An antibody Fv against a DUF2277 domain-containing protein from Labilithrix luteola

Let's begin with the surface our antibody covers on this Labilithrix luteola DUF2277 domain-containing protein. Part is helical, mixing charged and hydrophobic side chains, and the rest consists of loops rich in proline and acidic residues. Nobody has measured binding here: every structure and outcome is a computed prediction.

The target: MCRSIRVLHDFQPPTTEEEVRAAALQYVRKVSGMTKPTRGSTEAFERAVDEVEKATRLLLDALPPRDEPRTREGERAKARLRWQRRTA

The starting antibody: VH: EVQLVESGGGLVQPGGSLRLSCAASGYTIYSYVIHWVRQAPGKGLEWIGGISVFGGSTIFSPKFKGRFTISADTSKNTAYLQMNSLRAEDTAVYYCARSFLRSPFDYWGQGTLVTVSS VL: DIQMTQSPSSLSASVGDRVTITCRASSSASNLRVHWYQQKPGKAPKLLIYSNKYLQSGVPSRFSGSRSGTDFTLTISSLQPEDFATYYCQQSLTLPTFGQGTKVEIK

Here is the predicted structure of the unmutated complex.
């Protein structure tokens, strides 16, 4: 199931390792066109997820904290507003 | 259940060396930063340094550079603090703690006592 | 490095009292993140408040945190017997640094 990649920087409660890995997996699925790797592509697919996760972690570590952290509820509300503008 | 358990503390002579271990269970250390914090008897908490296993890097408080090193062995899910050239003022309880990204230290070990005395 | 100056160094209070502990940061950066830990004798520190004002899961609601300028406060709205402990602030904008601690004694 394809889901949009959501912002990860500076949340309350804090961003989890599971959320970072999930974002990396969604990116690799999107660009490869595979929901799961084929038998011959498993190693390449999993390595790609690992490398995207690593790059994402390094970016998030380097970004300064915001003045106010994000909340997941607040980001859902922003997403609802963007969806409403597209369908209006 | 997330747990951190320090070990390797004990009595050591000035100028000696000691390696502390921080064994983790309930999660893999690869994805977290492991920090070392010490507390001298009757004193406050003092951050020593940390290791980002995922990023392959260590960072130290300027006070501790040169005598202490931090390492990890992901196959044992364990981080280490190597202390060299120990002095009496290094007598303290040594804790390990974890963080993810810039998060607070959400889990701590019970601490291990290091006593540096003749 | 950012220094955290914690006050008072100790206090005595009665059950039911409102207790306030302050840490002053050497930096005025608007994005400072200050965490509060409780430490009981012979035990490791325990996270209470993170990122200035957010309550850690499982921590009683009588604990709260706030910021005014360079001052960060921990408040216990109604002190309980189990709140006898030493409290530490810690900033995480730069390399971690701790305040000196505040020992809370129950009369």
């Amino acid at each position: 199931m394809c889901r949009s990649i959501r912002v990860l920087h500076d949340f309350q409660p804090p961003t989890t390792e599971e959320e970072v890995r999930a974002a990396a997996l969604q990116y690799v699925r999107k660009v490869s066109g595979m929901t799961k790797p084929t038998r011959g592509s498993t190693e390449a697919f999993e390595r790609a997820v690992d490398e995207v996760e690593k790059a994402t972690r390094l970016l998030l570590d380097a970004l300064p904290p915001r003045d106010e952290p994000r909340t997941r509820e607040g980001e859902r509300a922003k997403a609802r507003l963007r969806w409403q503008r597209r369908t209006a | 259940e997330v747990q951190l358990v320090e070990s390797g503390g004990g009595l050591v002579q000035p100028g000696g060396s000691l390696r502390l271990s921080c064994a983790a269970s309930g999660y893999t250390i690869y994805s977290y930063v492991i920090h070392w914090v010490r507390q001298a008897p009757g004193k406050g908490l003092e951050w020593i340094g940390g290791i980002s296993v995922f990023g392959g890097s260590t960072i130290f408080s300027p006070k501790f550079k040169g005598r202490f090193t931090i390492s990890a062995d992901t196959s044992k899910n364990t981080a280490y603090l190597q202390m060299n050239s120990l002095r009496a003022e290094d007598t303290a309880v040594y804790y390990c703690a974890r963080s993810f990204l810039r998060s607070p230290f959400d889990y701590w070990g019970q601490g291990t006592l290091v006593t540096v005395s003749s | 490095d950012i220094q955290m100056t914690q006050s008072p160094s100790s206090l005595s209070a009665s059950v039911g009292d409102r207790v306030t502990i302050t840490c002053r940061a050497s930096s005025s950066a608007s994005n400072l993140r200050v965490h509060w830990y409780q430490q009981k004798p012979g035990k490791a520190p325990k996270l209470l408040i993170y990122s200035n004002k957010y309550l850690q899961s499982g921590v009683p609601s009588r604990f709260s945190g706030s910021r005014s300028g360079t001052d960060f406060t921990l408040t216990i709205s109604s002190l309980q017997p189990e709140d006898f402990a030493t409290y530490y602030c810690q900033q995480s904008l730069t390399l971690p640094t701790f305040g000196q601690g505040t020992k809370v004694e129950i009369k």

Antibody residues carry HC or LC, for heavy or light chain, and unprefixed residues are the target's. Numbering runs sequentially along each chain. Every variant is built on the best design so far, our working design.

1. We start with HC p.Ser31Lys and HC p.Phe54Tyr. Relative to the starting antibody, they strengthen the predicted association. In CDR-H1, the lysine keeps serine's contact with Glu17 and adds salt bridges to Glu17 and Glu53, despite nearby Arg21 and Arg57. In CDR-H2, the ring stays against Arg57 but trades Glu53 and Lys54 for Leu58. Either swap could be responsible, and both go forward.

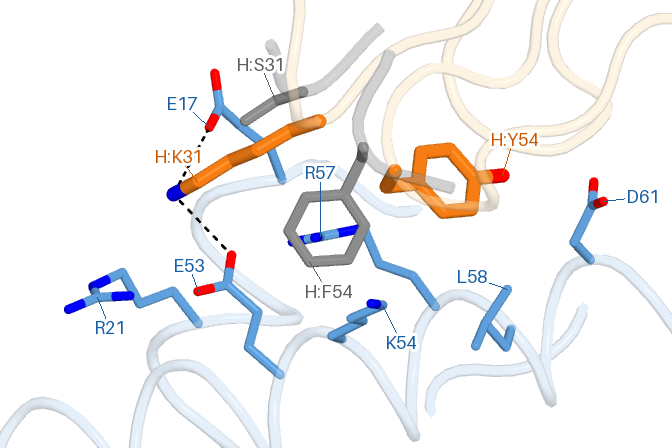
HC p.Ser31Lys and HC p.Phe54Tyr near Glu17, Glu53 and Arg57, with old side chains gray, new ones orange and target residues blue. Only one of the repeated predictions is pictured each time, with dashes for its possible hydrogen bonds; some don't hold up in repeat predictions, and the text doesn't count them.

2. What HC p.Tyr54Val with HC p.Leu101Pro produces is far weaker predicted binding. The tyrosine lay against Arg57 and Leu58, and the CDR-H3 leucine against Arg57, Leu60 and Asp61. The variant cannot be placed reliably, so lost packing or a proline-distorted loop is only a guess.

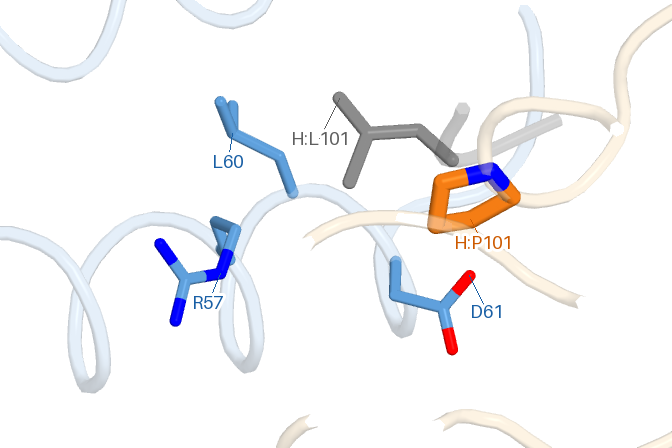
HC p.Leu101Pro, overlaid on the earlier pose, near Arg57, Leu60 and Asp61.

3. Think of HC p.Phe100Leu with LC p.Ser30Tyr as a large downgrade to modelled binding. The CDR-H3 phenylalanine nestled among Thr15, Thr16, Glu17, Val20 and Arg57, while the CDR-L1 serine hydrogen-bonded to Asp67. No trustworthy arrangement emerges, and we cannot divide the blame.

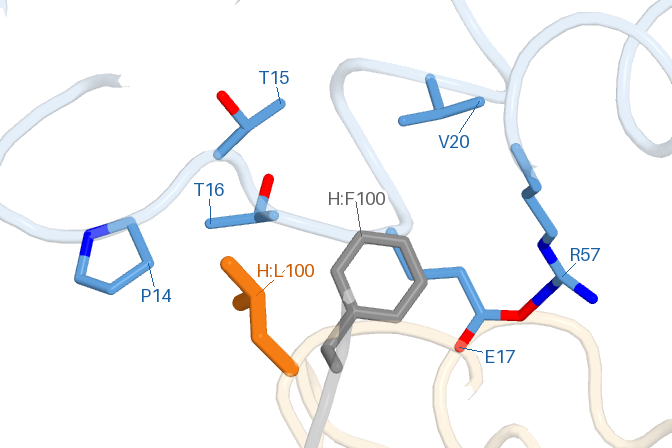
HC p.Phe100Leu beside Thr15, Glu17 and Val20.

4. The variant with HC p.Phe100Arg and HC p.Leu101Arg is expected to lose much of its affinity. Its binding geometry is uncertain, but hydrophobic side chains that met Val20 and Leu60 are now charged, and burying them is probably costly.

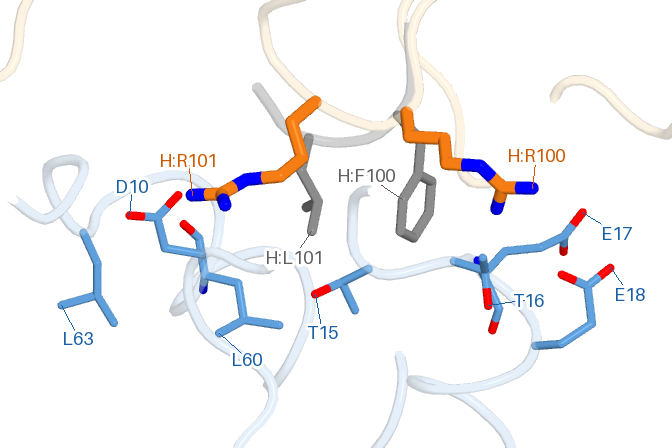
HC p.Phe100Arg and HC p.Leu101Arg, overlaid on the earlier pose, near Thr15, Glu17 and Leu60.

5. By the computation, HC p.Arg102Lys appears neutral. Like arginine, this CDR-H3 lysine hydrogen-bonds to the backbone of Asp61 and Leu63, which may be why little changes. It leaves Pro65 and leans on Asp61, while HC Leu101 loses that contact. The working design keeps arginine.

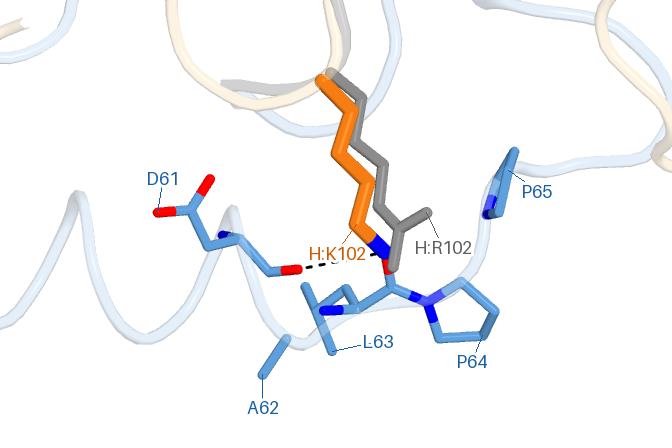
HC p.Arg102Lys beside Asp61, Leu63 and Pro65.

6. Now pair HC p.Val33Lys with HC p.Arg102Lys. Relative to the working design, they strengthen the modelled association. The CDR-H1 valine had no steady partner, whereas its replacement forms a salt bridge with Asp61, which also gains a hydrogen bond from HC Tyr54. HC Lys102 behaves as before, and since it was neutral alone, the new salt bridge is the likely cause. We keep both swaps.

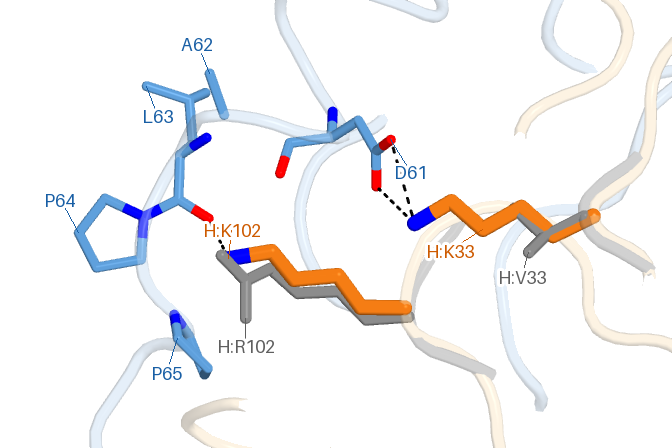
HC p.Val33Lys and HC p.Arg102Lys near Asp61 and Leu63.

7. What HC p.Tyr54Lys produces is much weaker computed binding. We give up the ring against Arg57 and Leu58, along with the hydroxyl bonded to Asp61. With no dependable structure, we can only infer that the target's Lys54 and Arg57 repel the added charge.

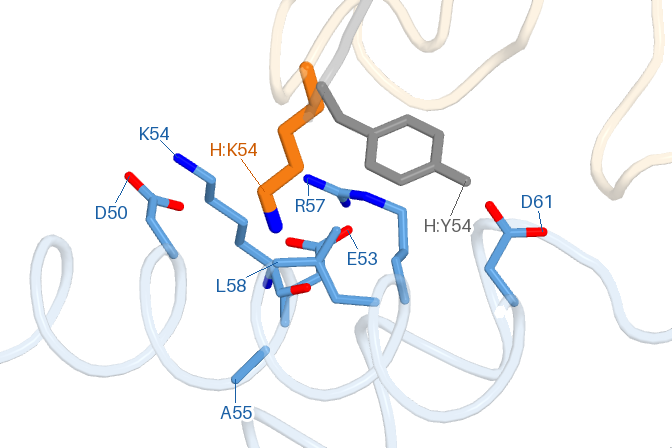
HC p.Tyr54Lys, overlaid on the earlier pose, near the target's Lys54, Arg57 and Leu58.

8. Think of HC p.Tyr32His with HC p.Phe100Leu as a steep downgrade to predicted binding. The CDR-H1 tyrosine pressed against Glu17 and hydrogen-bonded to it; histidine hardly reaches it. Leucine retains only Thr16 from phenylalanine's broad patch. Next door, HC Leu101 loses Arg57 and HC Lys102 loses its bond to Leu63, suggesting that the disturbance spreads along CDR-H3.

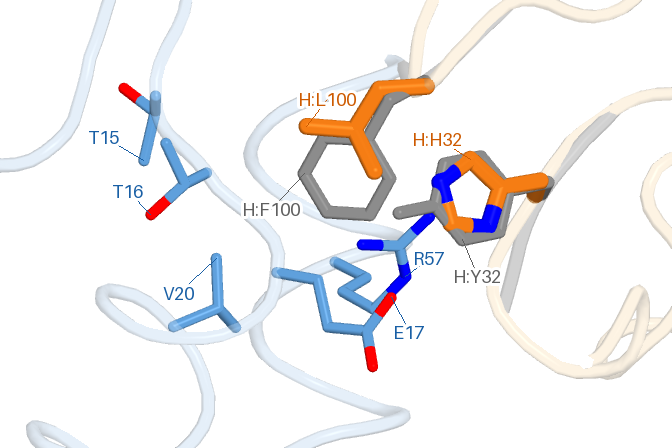
HC p.Tyr32His and HC p.Phe100Leu beside Thr16, Glu17 and Val20.

9. The variant with HC p.Tyr32Gln and HC p.Tyr54Lys is predicted to lose affinity sharply. It removes the rings facing Glu17 and Arg57, and its placement is unresolved. The lysine was very damaging alone, so we learn little about glutamine.

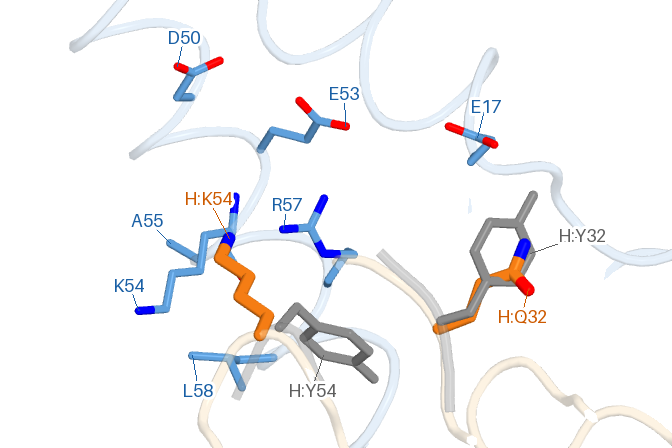
HC p.Tyr32Gln and HC p.Tyr54Lys, overlaid on the earlier pose, near Glu17 and Arg57.

10. In the prediction, HC p.Phe100Ser appears to compromise binding severely. Where the ring spanned Thr15 through Glu17, Val20 and Arg57, serine merely grazes Thr15. HC Lys31 also loses its salt bridge to Glu17, and LC Tyr50 leaves Pro14. This swap stands alone, so we can reasonably infer that the phenylalanine anchors the interface.

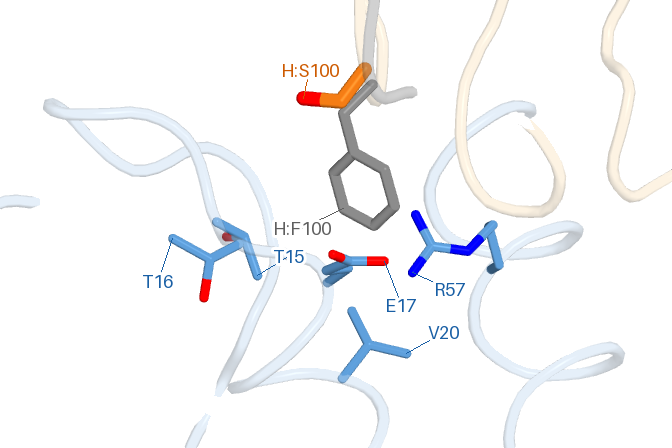
HC p.Phe100Ser beside Thr15, Val20 and Arg57.

11. Relative to the working design, HC p.Leu101Arg greatly weakens the predicted association. Leucine rested against Arg57 and Leu60. The new contacts cannot be read with confidence, but a positive charge plausibly suits neither a positive neighbour nor a hydrophobic one.

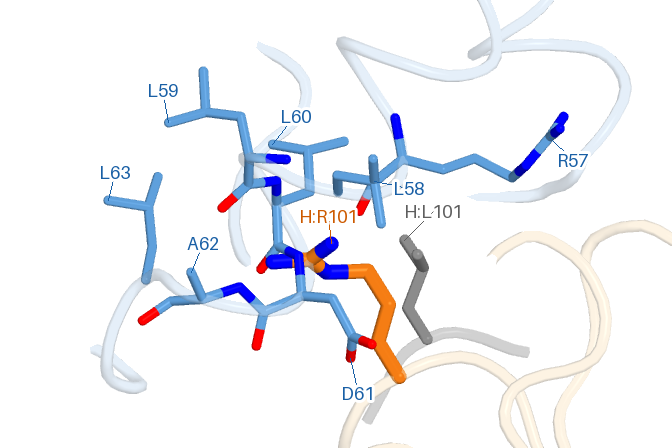
HC p.Leu101Arg, overlaid on the earlier pose, near Arg57 and Leu60.

12. What HC p.Lys31Phe with LC p.Tyr54Met produces is far weaker modelled binding. Phenylalanine still touches Glu17, Glu53 and Arg57 but cannot form lysine's salt bridges. In CDR-L2, methionine keeps Gln12 while losing Pro69 and the hydrogen bond to Glu68. Other links break too, including the HC Tyr32 hydrogen bond to Glu17 and the LC Lys53 salt bridge to Glu68. Either swap may be to blame.

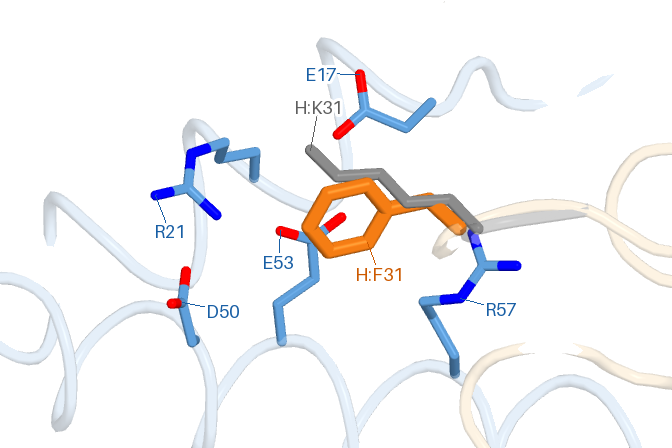
HC p.Lys31Phe beside Glu17, Glu53 and Arg57.

13. Think of HC p.Tyr54Gln as a neutral swap for predicted binding. Glutamine gives up Leu58 and Asp61, but touches the target's Lys54 and hydrogen-bonds to Arg57. So a ring seems dispensable here, which supports charge as lysine's problem. The working design retains tyrosine.

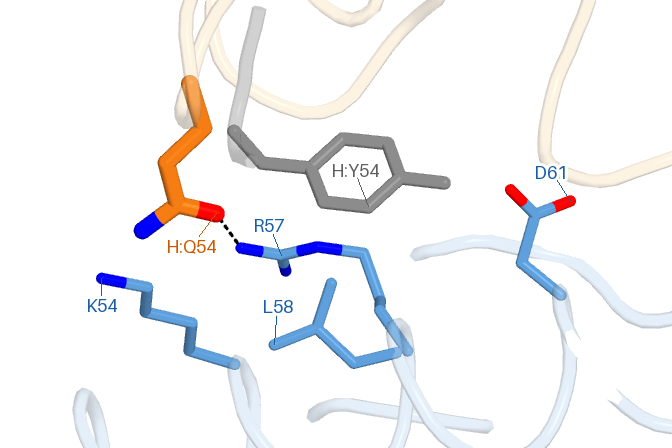
HC p.Tyr54Gln near the target's Lys54, Arg57 and Leu58.

14. The variant with HC p.Lys31Ser and HC p.Tyr54Phe is expected to keep roughly the working design's affinity. Serine replaces the salt bridges with hydrogen bonds to Glu17 and Arg57; phenylalanine holds Arg57 and Leu58 without bonding to Asp61. Notice that this undoes our first improvement at no clear cost. Perhaps HC Lys33 compensates, but the contacts don't settle it. The working design stands.

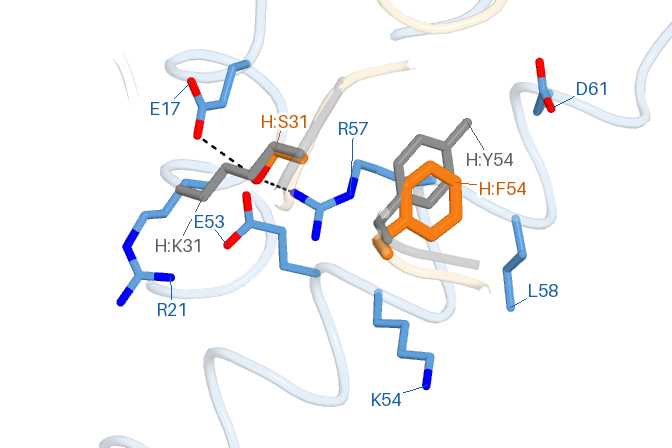
HC p.Lys31Ser and HC p.Tyr54Phe near Glu17, Arg57 and Leu58.

15. As modelled, HC p.Lys102Trp appears neutral. Lysine bonded to the backbone of Asp61 and Leu63; tryptophan bonds to that of Leu60 and Leu63 and lies along Leu63, Pro64 and Pro65. Reaching the backbone may matter more here than charge. We stay with lysine.

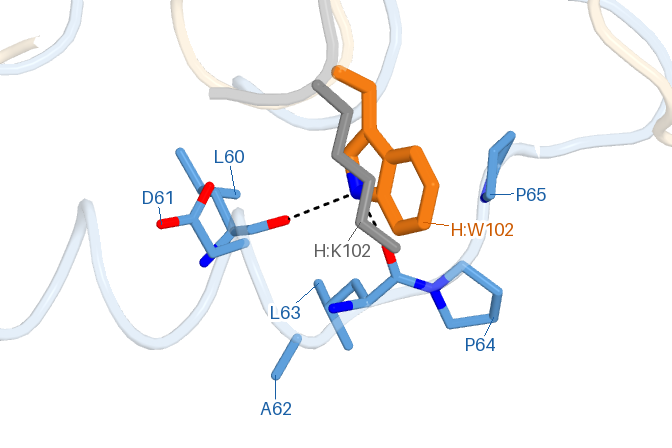
HC p.Lys102Trp beside Leu60, Leu63 and Pro65.

16. Relative to the working design, HC p.Phe100Trp with LC p.Arg33Asn weakens the computed association. The larger ring gains a bond to the Thr15 backbone but loses Val20. In CDR-L1, asparagine only brushes Pro65, giving up arginine's salt bridge to Asp10 and its bond to the Arg66 backbone. We cannot separate these effects.

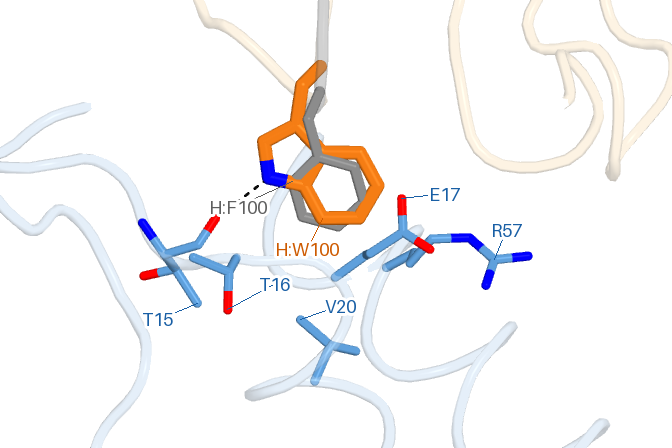
HC p.Phe100Trp beside Thr15, Glu17 and Val20.

17. What LC p.Tyr50Asn produces is tighter predicted binding. This framework tyrosine sat against Gln12 and Pro14, whereas asparagine hydrogen-bonds to Gln12. Elsewhere, HC Ser103 leaves Pro14 and HC Tyr54 settles against Asp61. A compact polar group may suit this loop better, though the contacts alone don't show why the trade pays. We keep it.

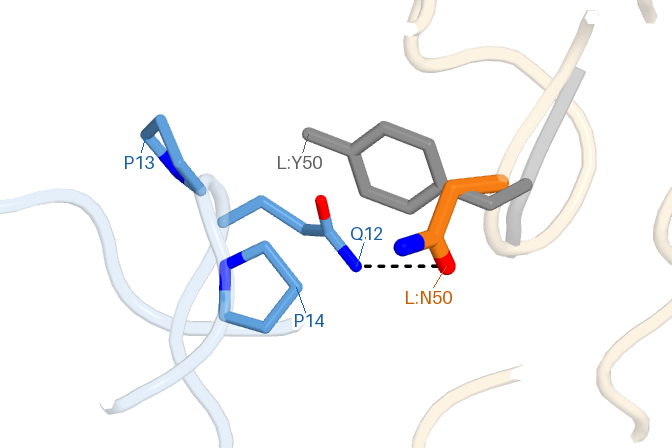
LC p.Tyr50Asn beside Gln12, Pro13 and Pro14.

That brings us to the best design, predicted to bind far better than the start, with a confidently modelled interface. It carries HC p.Ser31Lys, HC p.Val33Lys, HC p.Phe54Tyr, HC p.Arg102Lys and LC p.Tyr50Asn.

Its sequence: VH: EVQLVESGGGLVQPGGSLRLSCAASGYTIYKYKIHWVRQAPGKGLEWIGGISVYGGSTIFSPKFKGRFTISADTSKNTAYLQMNSLRAEDTAVYYCARSFLKSPFDYWGQGTLVTVSS VL: DIQMTQSPSSLSASVGDRVTITCRASSSASNLRVHWYQQKPGKAPKLLINSNKYLQSGVPSRFSGSRSGTDFTLTISSLQPEDFATYYCQQSLTLPTFGQGTKVEIK

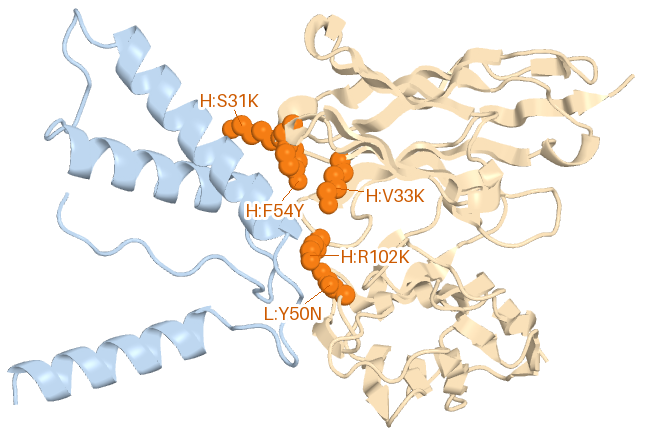
The final complex, with the target pale blue, the antibody pale orange and changed side chains as orange spheres.

So what does this target want? The predictions favor a hydrophobic centre, with HC Phe100 against Thr15 through Glu17 and Val20, and HC Leu101 against Arg57 and Leu60. Around it, they favor HC Lys33 paired with Asp61 and the small, polar LC Asn50 facing Gln12. HC position 102 accepts arginine, lysine or tryptophan, each donating hydrogen bonds to the target's backbone. HC position 54 accepts uncharged tyrosine, phenylalanine or glutamine, and HC position 31 lysine or serine. HC Tyr32, LC Ser30, LC Arg33 and LC Tyr54 look worth keeping, though that evidence comes only from paired swaps. Above all, the predictions argue against shrinking HC Phe100 or putting a positive charge at HC position 54 or 101.